# Nanobody mutations at the surface of a UPF0250 protein

The site on UPF0250 protein HMPREF0476_0986, from Neisseriaceae, poses a mixed chemical problem. Its strands and helices present aromatic and aliphatic side chains among lysines and exposed backbone, so a binder must cover nonpolar surface while satisfying polar groups. All structures and binding effects described here are predicted by computation, and none is measured.

Target sequence: MNPEEKQSLIEFPTNFKLKIMGAQHPDFVAEILKAIQRHAPNTTEEHVVLRPSSGGNFVGATVTVYAENQEHLDNIYRAVTSHHMVKVVF

Starting nanobody (VHH): EVQLVESGGGLVQPGRSLTLSCAASGFTILLYIMGWYRQAPGKQRELVAAIGLAGTKYADSVKGRFTISRDNAKNSIYLQMNSLRPEDTALYYCAADSLFADNDEEYWGQGTQVTVSS

A model of the two together, with the target as the first chain:
């Protein structure tokens, strides 16, 4: 899909769920929130829902962010995707 | 209304291939995490494969044998299943989970049966 088709499907501003799989580590939530807060500073632990993986090798996290526009959402995605504790972002 | 319709299940011999399809209506799959789940009798439902905006995930038991794909023009996802084994026998479900916070709905299909047997 091209970027313009993606942009036309999302009406901003919106609350958006980032679906993240990452390290089974006690600091995971704090690290992910720090990365997100560079672009969406109002994001807190209240916006995070954790799920353990069935294998116990990693954890799933859903983080709700307030995205103002496509560039803002893209910056949040890049910050999370580039984090060393993150395996997959959906 | 929202609907997910699976197809492509059937009875196949071990080592053969099968392609499952899931057609979505009432929403665009692009803004959803789409997934295939399976449930064998007496077992819990398990994730087989999922595909989102940025990434895909496979269960360890199917890596290298199964491939999830999406076709946005047909609003559909697929599961190519190669080198099928008897333990892949299950009812296979298509599922959708929204990326929007104000939509907590998960959508599920009715399932398509895959049976791998001699």
């Amino acid at each position: 899909m091209n970027p313009e088709e993606k942009q036309s499907l999302i009406e901003f501003p919106t609350n958006f769920k980032l679906k993240i799989m990452g390290a089974q580590h006690p600091d995971f939530v704090a690290e992910i929130l720090k990365a997100i807060q560079r672009h969406a500073p109002n994001t807190t632990e209240e916006h995070v829902v954790l799920r353990p993986s069935s294998g116990g090798n990693f954890v799933g996290a859903t983080v709700t962010v307030y995205a103002e526009n496509q560039e803002h959402l893209d910056n949040i995605y890049r910050a999370v995707t580039s984090h060393h504790m993150v395996k997959v972002v959906f | 209304e929202v609907q997910l319709v699976e197809s492509g299940g059937g009875l196949v011999q071990p080592g053969r291939s099968l392609t499952l399809s899931c057609a979505a209506s009432g929403f665009t799959i692009l803004l959803y995490i789409m997934g295939w789940y399976r449930q064998a009798p007496g077992k819990q439902r398990e994730l087989v494969a999922a595909i989102g905006l940025a990434g895909t995930k496979y269960a360890d038991s199917v890596k290298g044998r199964f491939t999830i794909s999406r076709d946005n023009a047909k609003n559909s996802i697929y599961l190519q299943m190669n080198s099928l084994r008897p333990e892949d026998t299950a009812l296979y479900y298509c599922a959708a989970d929204s990326l929007f916070a104000d939509n907590d709905e998960e959508y599920w299909g009715q399932g398509t049966q895959v049976t791998v047997s001699s």

Numbering is sequential along each chain and follows no antibody scheme. Every mutation is in the binder, and each mutant is built on and compared with the baseline, the best design so far.

## Ile51Pro

With Ile51Pro in CDR2, computed binding goes down sharply. Ile51 only grazes target Phe90, and the mutant has no reliable modelled placement. Proline may distort the backbone that supports the loop.

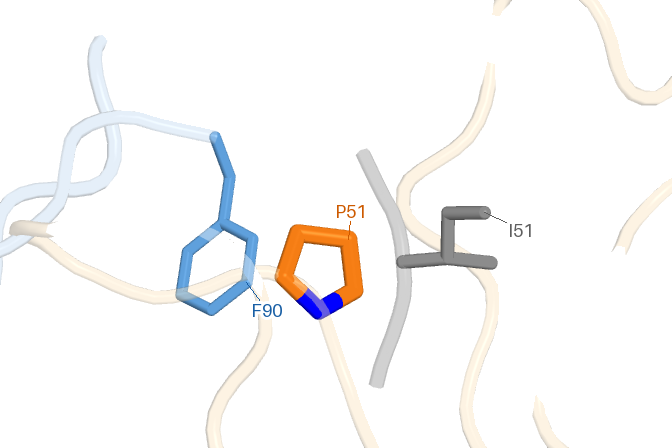
Ile51Pro is overlaid on the baseline pose near target Phe90, with the old side chain gray, the new one orange and the target residue blue. Only one of the repeated predictions is pictured each time, with dashes for its possible hydrogen bonds; the text goes by what most predictions agree on, which may be fewer bonds.

## Ile51Met

Ile51Met leaves computed binding essentially unchanged, so isoleucine stays. Methionine makes the same marginal contact with target Phe90, suggesting that this position tolerates another hydrophobic residue if the backbone is undisturbed.

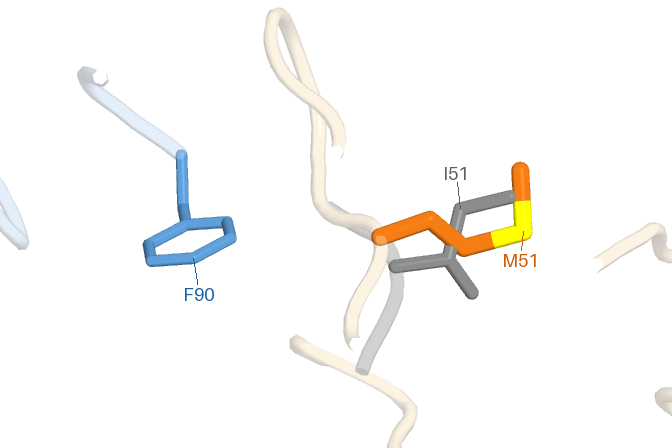
Ile51Met is shown beside target Phe90.

## Leu31Ile/Phe100Ser

Computed binding goes far down with Leu31Ile/Phe100Ser. In the baseline, CDR1 Leu31 rests against target Leu9 and Ile10, while CDR3 Phe100 skims target Ile10, Thr14, Asn15 and Lys17. The mutant cannot be placed with confidence, and either altered branching or the missing ring could be responsible.

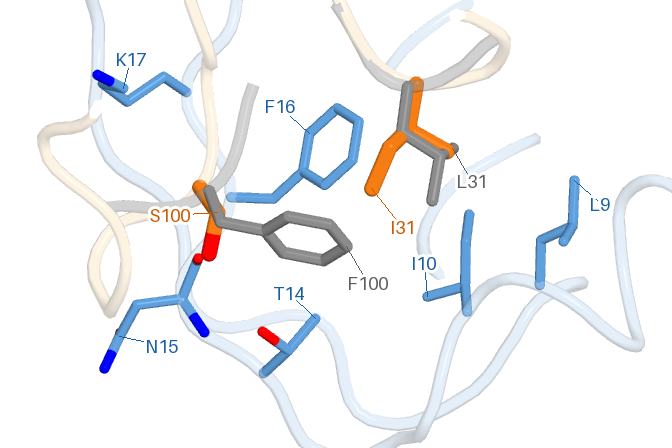
Leu31Ile/Phe100Ser is overlaid on the baseline pose near target Leu9, Ile10 and Thr14 through Lys17.

## Leu31Pro/Ile33Leu

Leu31Pro/Ile33Leu sends computed binding steeply down. Both positions lie in CDR1, where Leu31 meets target Leu9 and Ile10, and Ile33 meets target Lys19 and Phe90. No dependable complex emerges. Proline may bend the loop unfavorably, although its effect is not isolated.

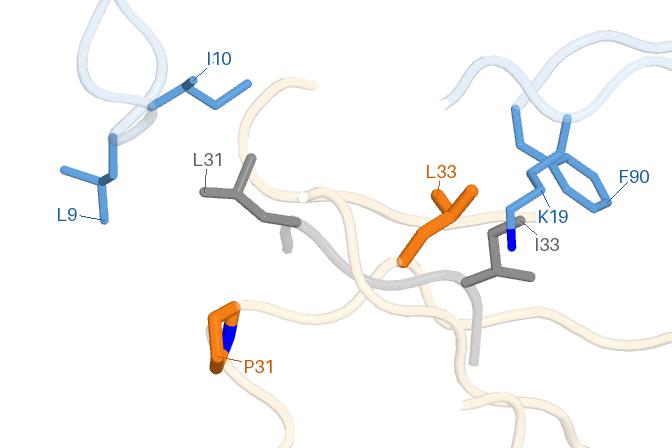
Leu31Pro/Ile33Leu is shown with target Leu9, Ile10, Lys19 and Phe90.

## Leu53Tyr/Ala54Trp

With Leu53Tyr/Ala54Trp in CDR2, computed binding goes up sharply, and this mutant becomes the baseline. Tyr53 keeps leucine's contact with target Phe16, adds target Ile10 and hydrogen-bonds to target Gln70. Where alanine reaches only target Tyr77, tryptophan spans the target's Phe16, Leu18, Leu73, Tyr77 and Val89.

Filling this hydrophobic patch between helix and strands appears to outweigh losses elsewhere, including the backbone hydrogen bond from binder Gly55 to target Val89. The gain belongs to the pair.

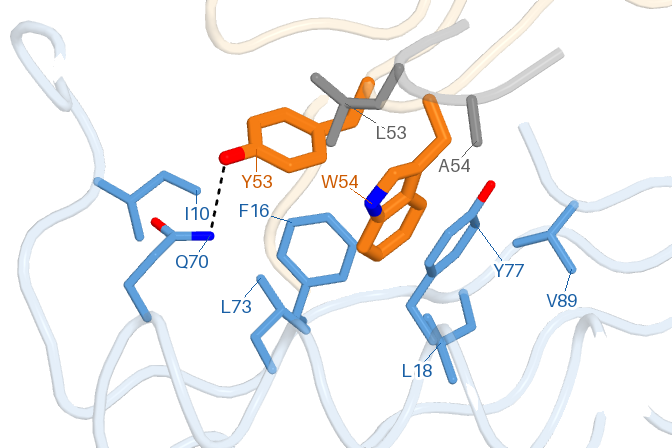
Leu53Tyr/Ala54Trp is shown among target Ile10, Phe16, Leu18, Gln70, Leu73, Tyr77 and Val89.

## Trp54Ala/Gly55Asn

Trp54Ala/Gly55Asn drives computed binding far down. Of tryptophan's partners, Ala54 retains only target Tyr77. Asn55 adds contact with target Val88 and a hydrogen bond to the target Val89 backbone, and binder Tyr53 finds new partners, but these apparently cannot replace the indole ring.

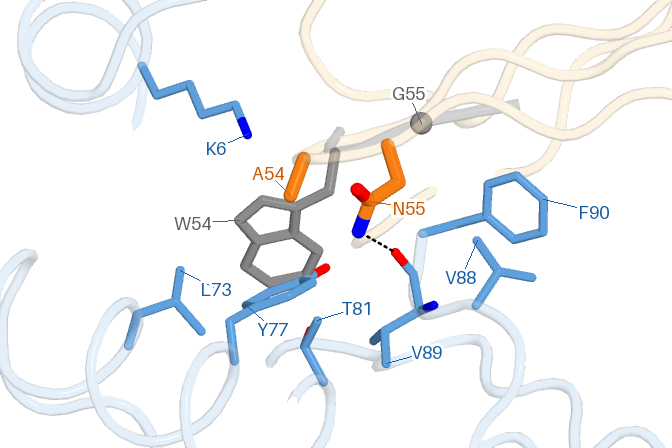
Trp54Ala/Gly55Asn is shown near target Leu73, Tyr77, Val88 and Val89.

## Tyr53His/Leu99Glu

Computed binding goes down with Tyr53His/Leu99Glu. His53 keeps target Phe16 and engages target Lys6, but gives up target Ile10 and Gln70. In CDR3, Leu99 lies against target Phe16 and pairs its backbone with that of target Lys17, whereas Glu99 merely brushes target Arg51. A carboxylate probably suits this nonpolar spot poorly, though either mutation may contribute.

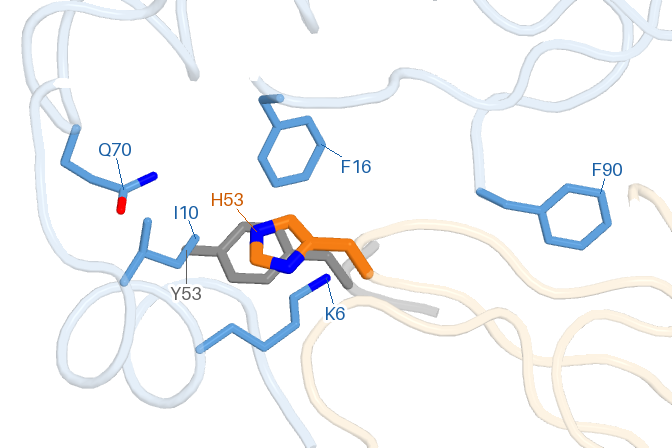
Tyr53His is shown with target Lys6, Ile10, Phe16, Gln70 and Phe90.

## Lys57Phe

Lys57Phe in CDR2 moves computed binding up and is carried forward. Both side chains contact target Met21 and Phe90, nonpolar partners that plausibly prefer a ring to a charged chain. The binder also shifts, restoring the backbone bond between its Gly55 and target Val89 while losing the salt bridge between its Asp97 and target Lys17, so the effect may not be purely local.

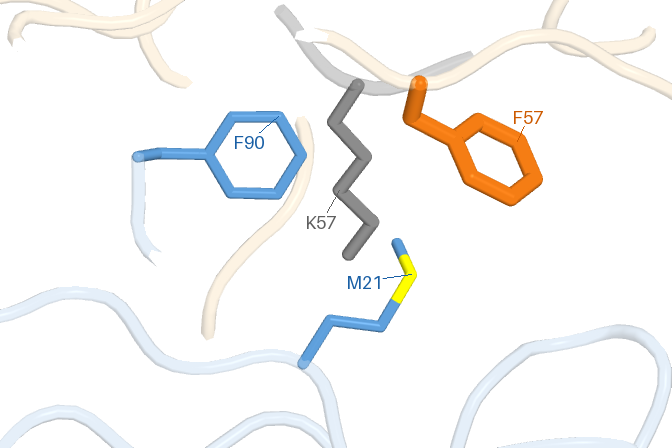
Lys57Phe is shown beside target Met21 and Phe90.

## Ala50Tyr

With Ala50Tyr in CDR2, computed binding goes down. Either residue sits against target Phe90, but the larger one seems to displace the binder. In the shifted pose, binder Leu31, Trp54 and Gly55 lose their respective interactions with target Phe16, Phe90 and Val89, although binder Asp60 gains a salt bridge to target Lys87.

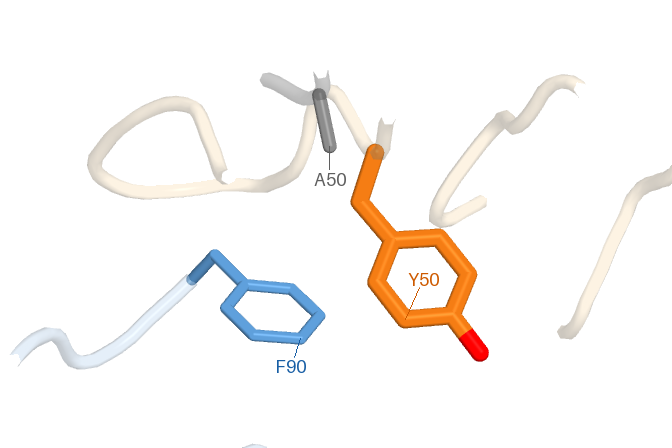
Ala50Tyr is shown next to target Phe90.

## Leu31Trp

Leu31Trp brings computed binding down. Leucine contacts target Ile10 and Phe16 in this baseline. Tryptophan instead rests on target Leu9, which binder Leu30 gives up, suggesting that the ring competes with its neighbor rather than covering new surface.

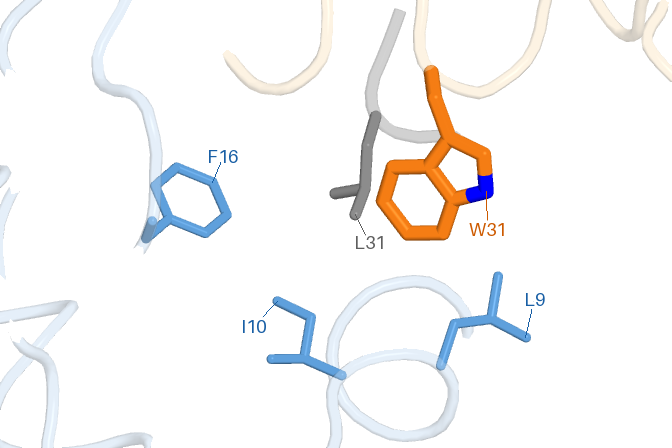
Leu31Trp is shown with target Leu9, Ile10 and Phe16.

## Ile33Thr/Ala50Ser

Computed binding goes up with Ile33Thr/Ala50Ser, which becomes the baseline. The direct partners are unchanged: target Lys19 and Phe90 for Thr33, and target Phe90 for Ser50. The binder repositions, its framework Glu46 hydrogen-bonding to target Ser54 and its Phe57 reaching target Phe58, while its Gly55 loses the backbone bond to target Val89. The benefit may come from this new seating and cannot be assigned to either mutation alone.

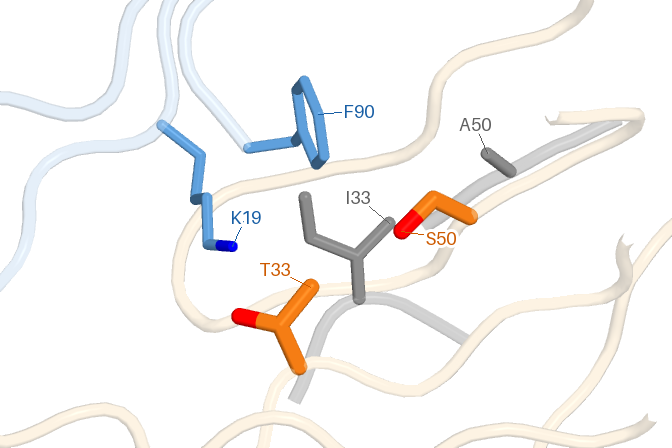
Ile33Thr/Ala50Ser is shown beside target Lys19 and Phe90.

## Leu99Gln

Leu99Gln takes computed binding down by a large margin. Glutamine preserves both the contact with target Phe16 and the backbone pairing with target Lys17, although binder Asp104 loses its salt bridge to that lysine. The contacts do not fully explain so large a drop, which may reflect the cost of burying a polar amide.

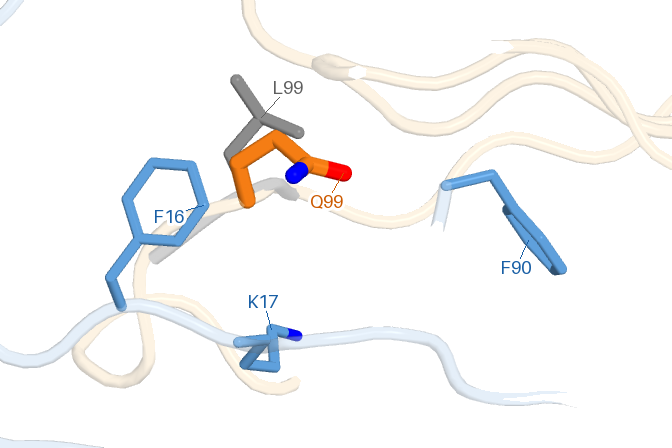
Leu99Gln is shown with target Phe16, Lys17 and Phe90.

## Tyr53Phe/Ser98Thr

For Tyr53Phe/Ser98Thr, computed binding goes down. Baseline Tyr53 hydrogen-bonds to target Lys6 and Gln70 and lies against target Lys6, Ile10 and Phe16; phenylalanine keeps only Ile10. In CDR3, the backbone hydrogen bond of residue 98 switches from target Lys17 to target Arg51, and the pose moves. Loss of the tyrosine hydroxyl is a plausible cause, but Thr98 may share responsibility.

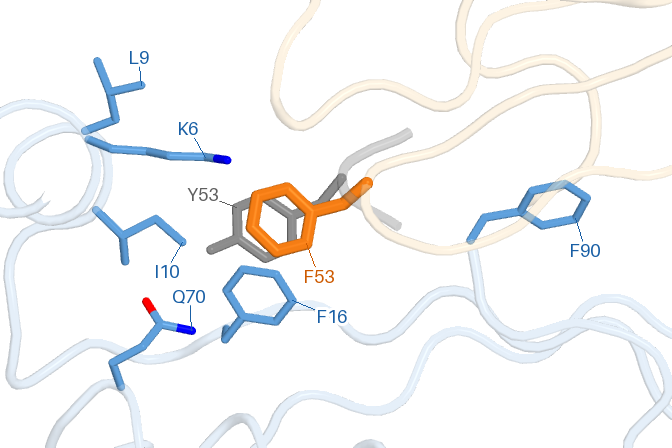
Tyr53Phe is shown near target Lys6, Ile10, Phe16 and Gln70.

## Trp54Val/Gly55Asn

Trp54Val/Gly55Asn moves computed binding down. Valine is hydrophobic but seemingly too short for the patch, reaching only target Tyr77. Asn55 contacts target Val88 and Phe90 and hydrogen-bonds to the target Val89 backbone, without making up the difference.

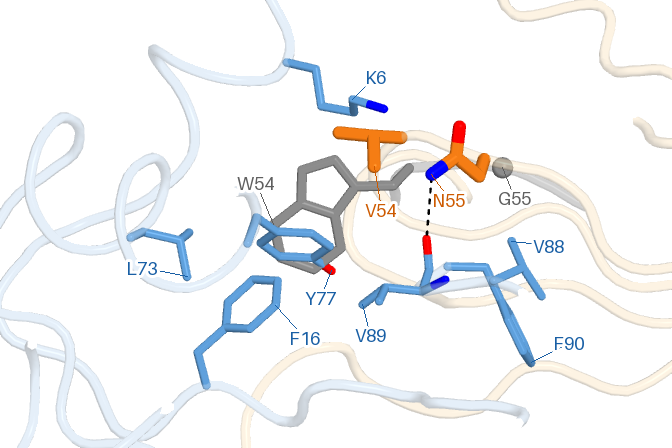
Trp54Val/Gly55Asn is shown among target Phe16, Tyr77, Val88, Val89 and Phe90.

## Tyr53Gly/Trp54Gly

Computed binding goes down steeply with Tyr53Gly/Trp54Gly. The mutations remove both rings that meet target Phe16 and its surroundings, and the modelled placement becomes unreliable. Adjacent glycines may also make CDR2 too flexible.

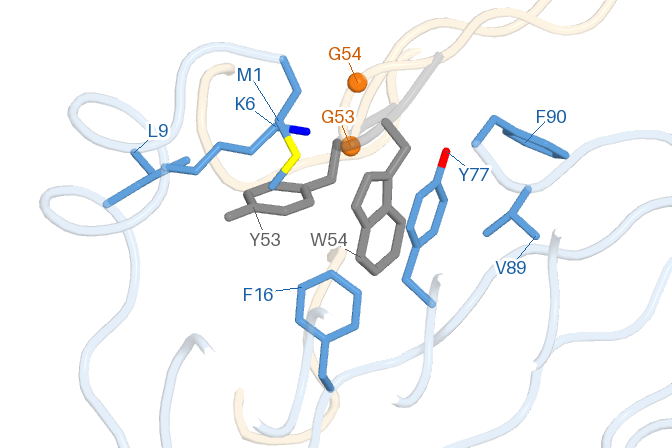
Tyr53Gly/Trp54Gly is overlaid on the baseline pose near target Lys6, Phe16, Tyr77 and Val89.

## Trp54Gly

With Trp54Gly alone, computed binding goes down. Glycine leaves only glancing contacts in place of tryptophan's broad coverage. Binder Tyr53 picks up target Leu73 and Tyr77, a partial compensation that may explain why the loss is milder than when both rings are removed.

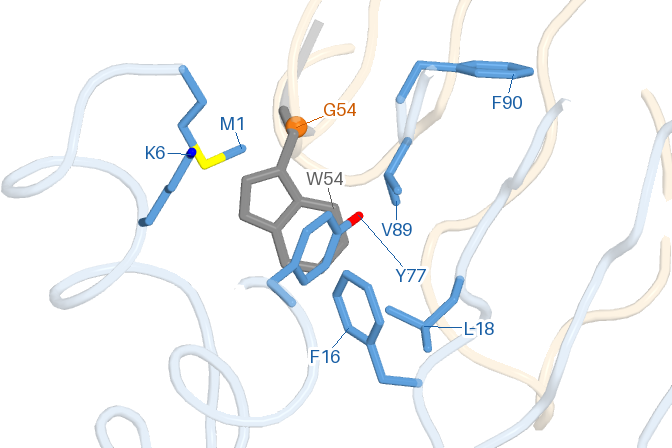
Trp54Gly is shown near target Phe16, Leu18, Tyr77 and Val89.

## Leu30Met/Phe57Val

Computed binding holds about level with Leu30Met/Phe57Val, and the baseline is retained. In CDR1, Met30 contacts target Leu9 as leucine does. Val57 loses target Phe58 but keeps target Met21, Val88 and Phe90, suggesting that nonpolar character matters more here than aromaticity.

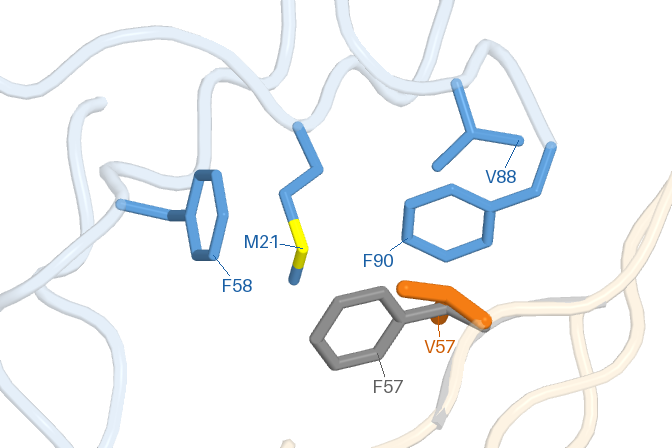
Phe57Val is shown with target Met21, Phe58, Val88 and Phe90.

## Ile33Thr/Ala50Ser/Leu53Tyr/Ala54Trp/Lys57Phe

The best design overall carries these five mutations. Its computed binding is far above that of the starting nanobody, and its interface is predicted with confidence.

Final sequence: EVQLVESGGGLVQPGRSLTLSCAASGFTILLYTMGWYRQAPGKQRELVASIGYWGTFYADSVKGRFTISRDNAKNSIYLQMNSLRPEDTALYYCAADSLFADNDEEYWGQGTQVTVSS

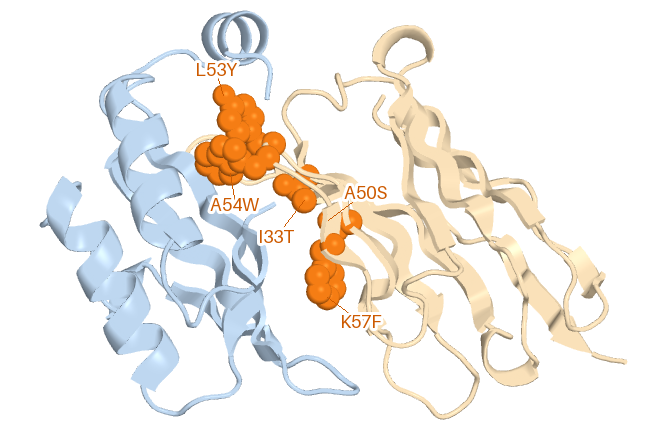
The whole final complex is shown with the target pale blue, the binder pale orange and the side chains that differ from the start as orange spheres.

## What the predictions favor

The predictions favor an interface carried by binder positions 53, 54, 57 and 99. Tryptophan at 54 covers the target's Phe16, Leu18, Leu73, Tyr77 and Val89, while tyrosine at 53 combines ring packing with hydrogen bonds to target Lys6 and Gln70. Position 57 suits a nonpolar side chain against target Met21 and Phe90, and position 99 suits leucine against target Phe16. Around this core, CDR3 pairs its backbone with target Asn15 and Lys17, and its Asp97 and Asp104 balance the lysines on that strand. Threonine at binder position 33 and serine at 50 are favored together.

The changes to avoid in the binder are small residues at 54, polar or charged residues at 99, bulky rings at 31 or 50, and proline at 51. Replacing Tyr53 or Phe100, or placing proline at 31, also looks unfavorable, although that evidence comes only from double mutants.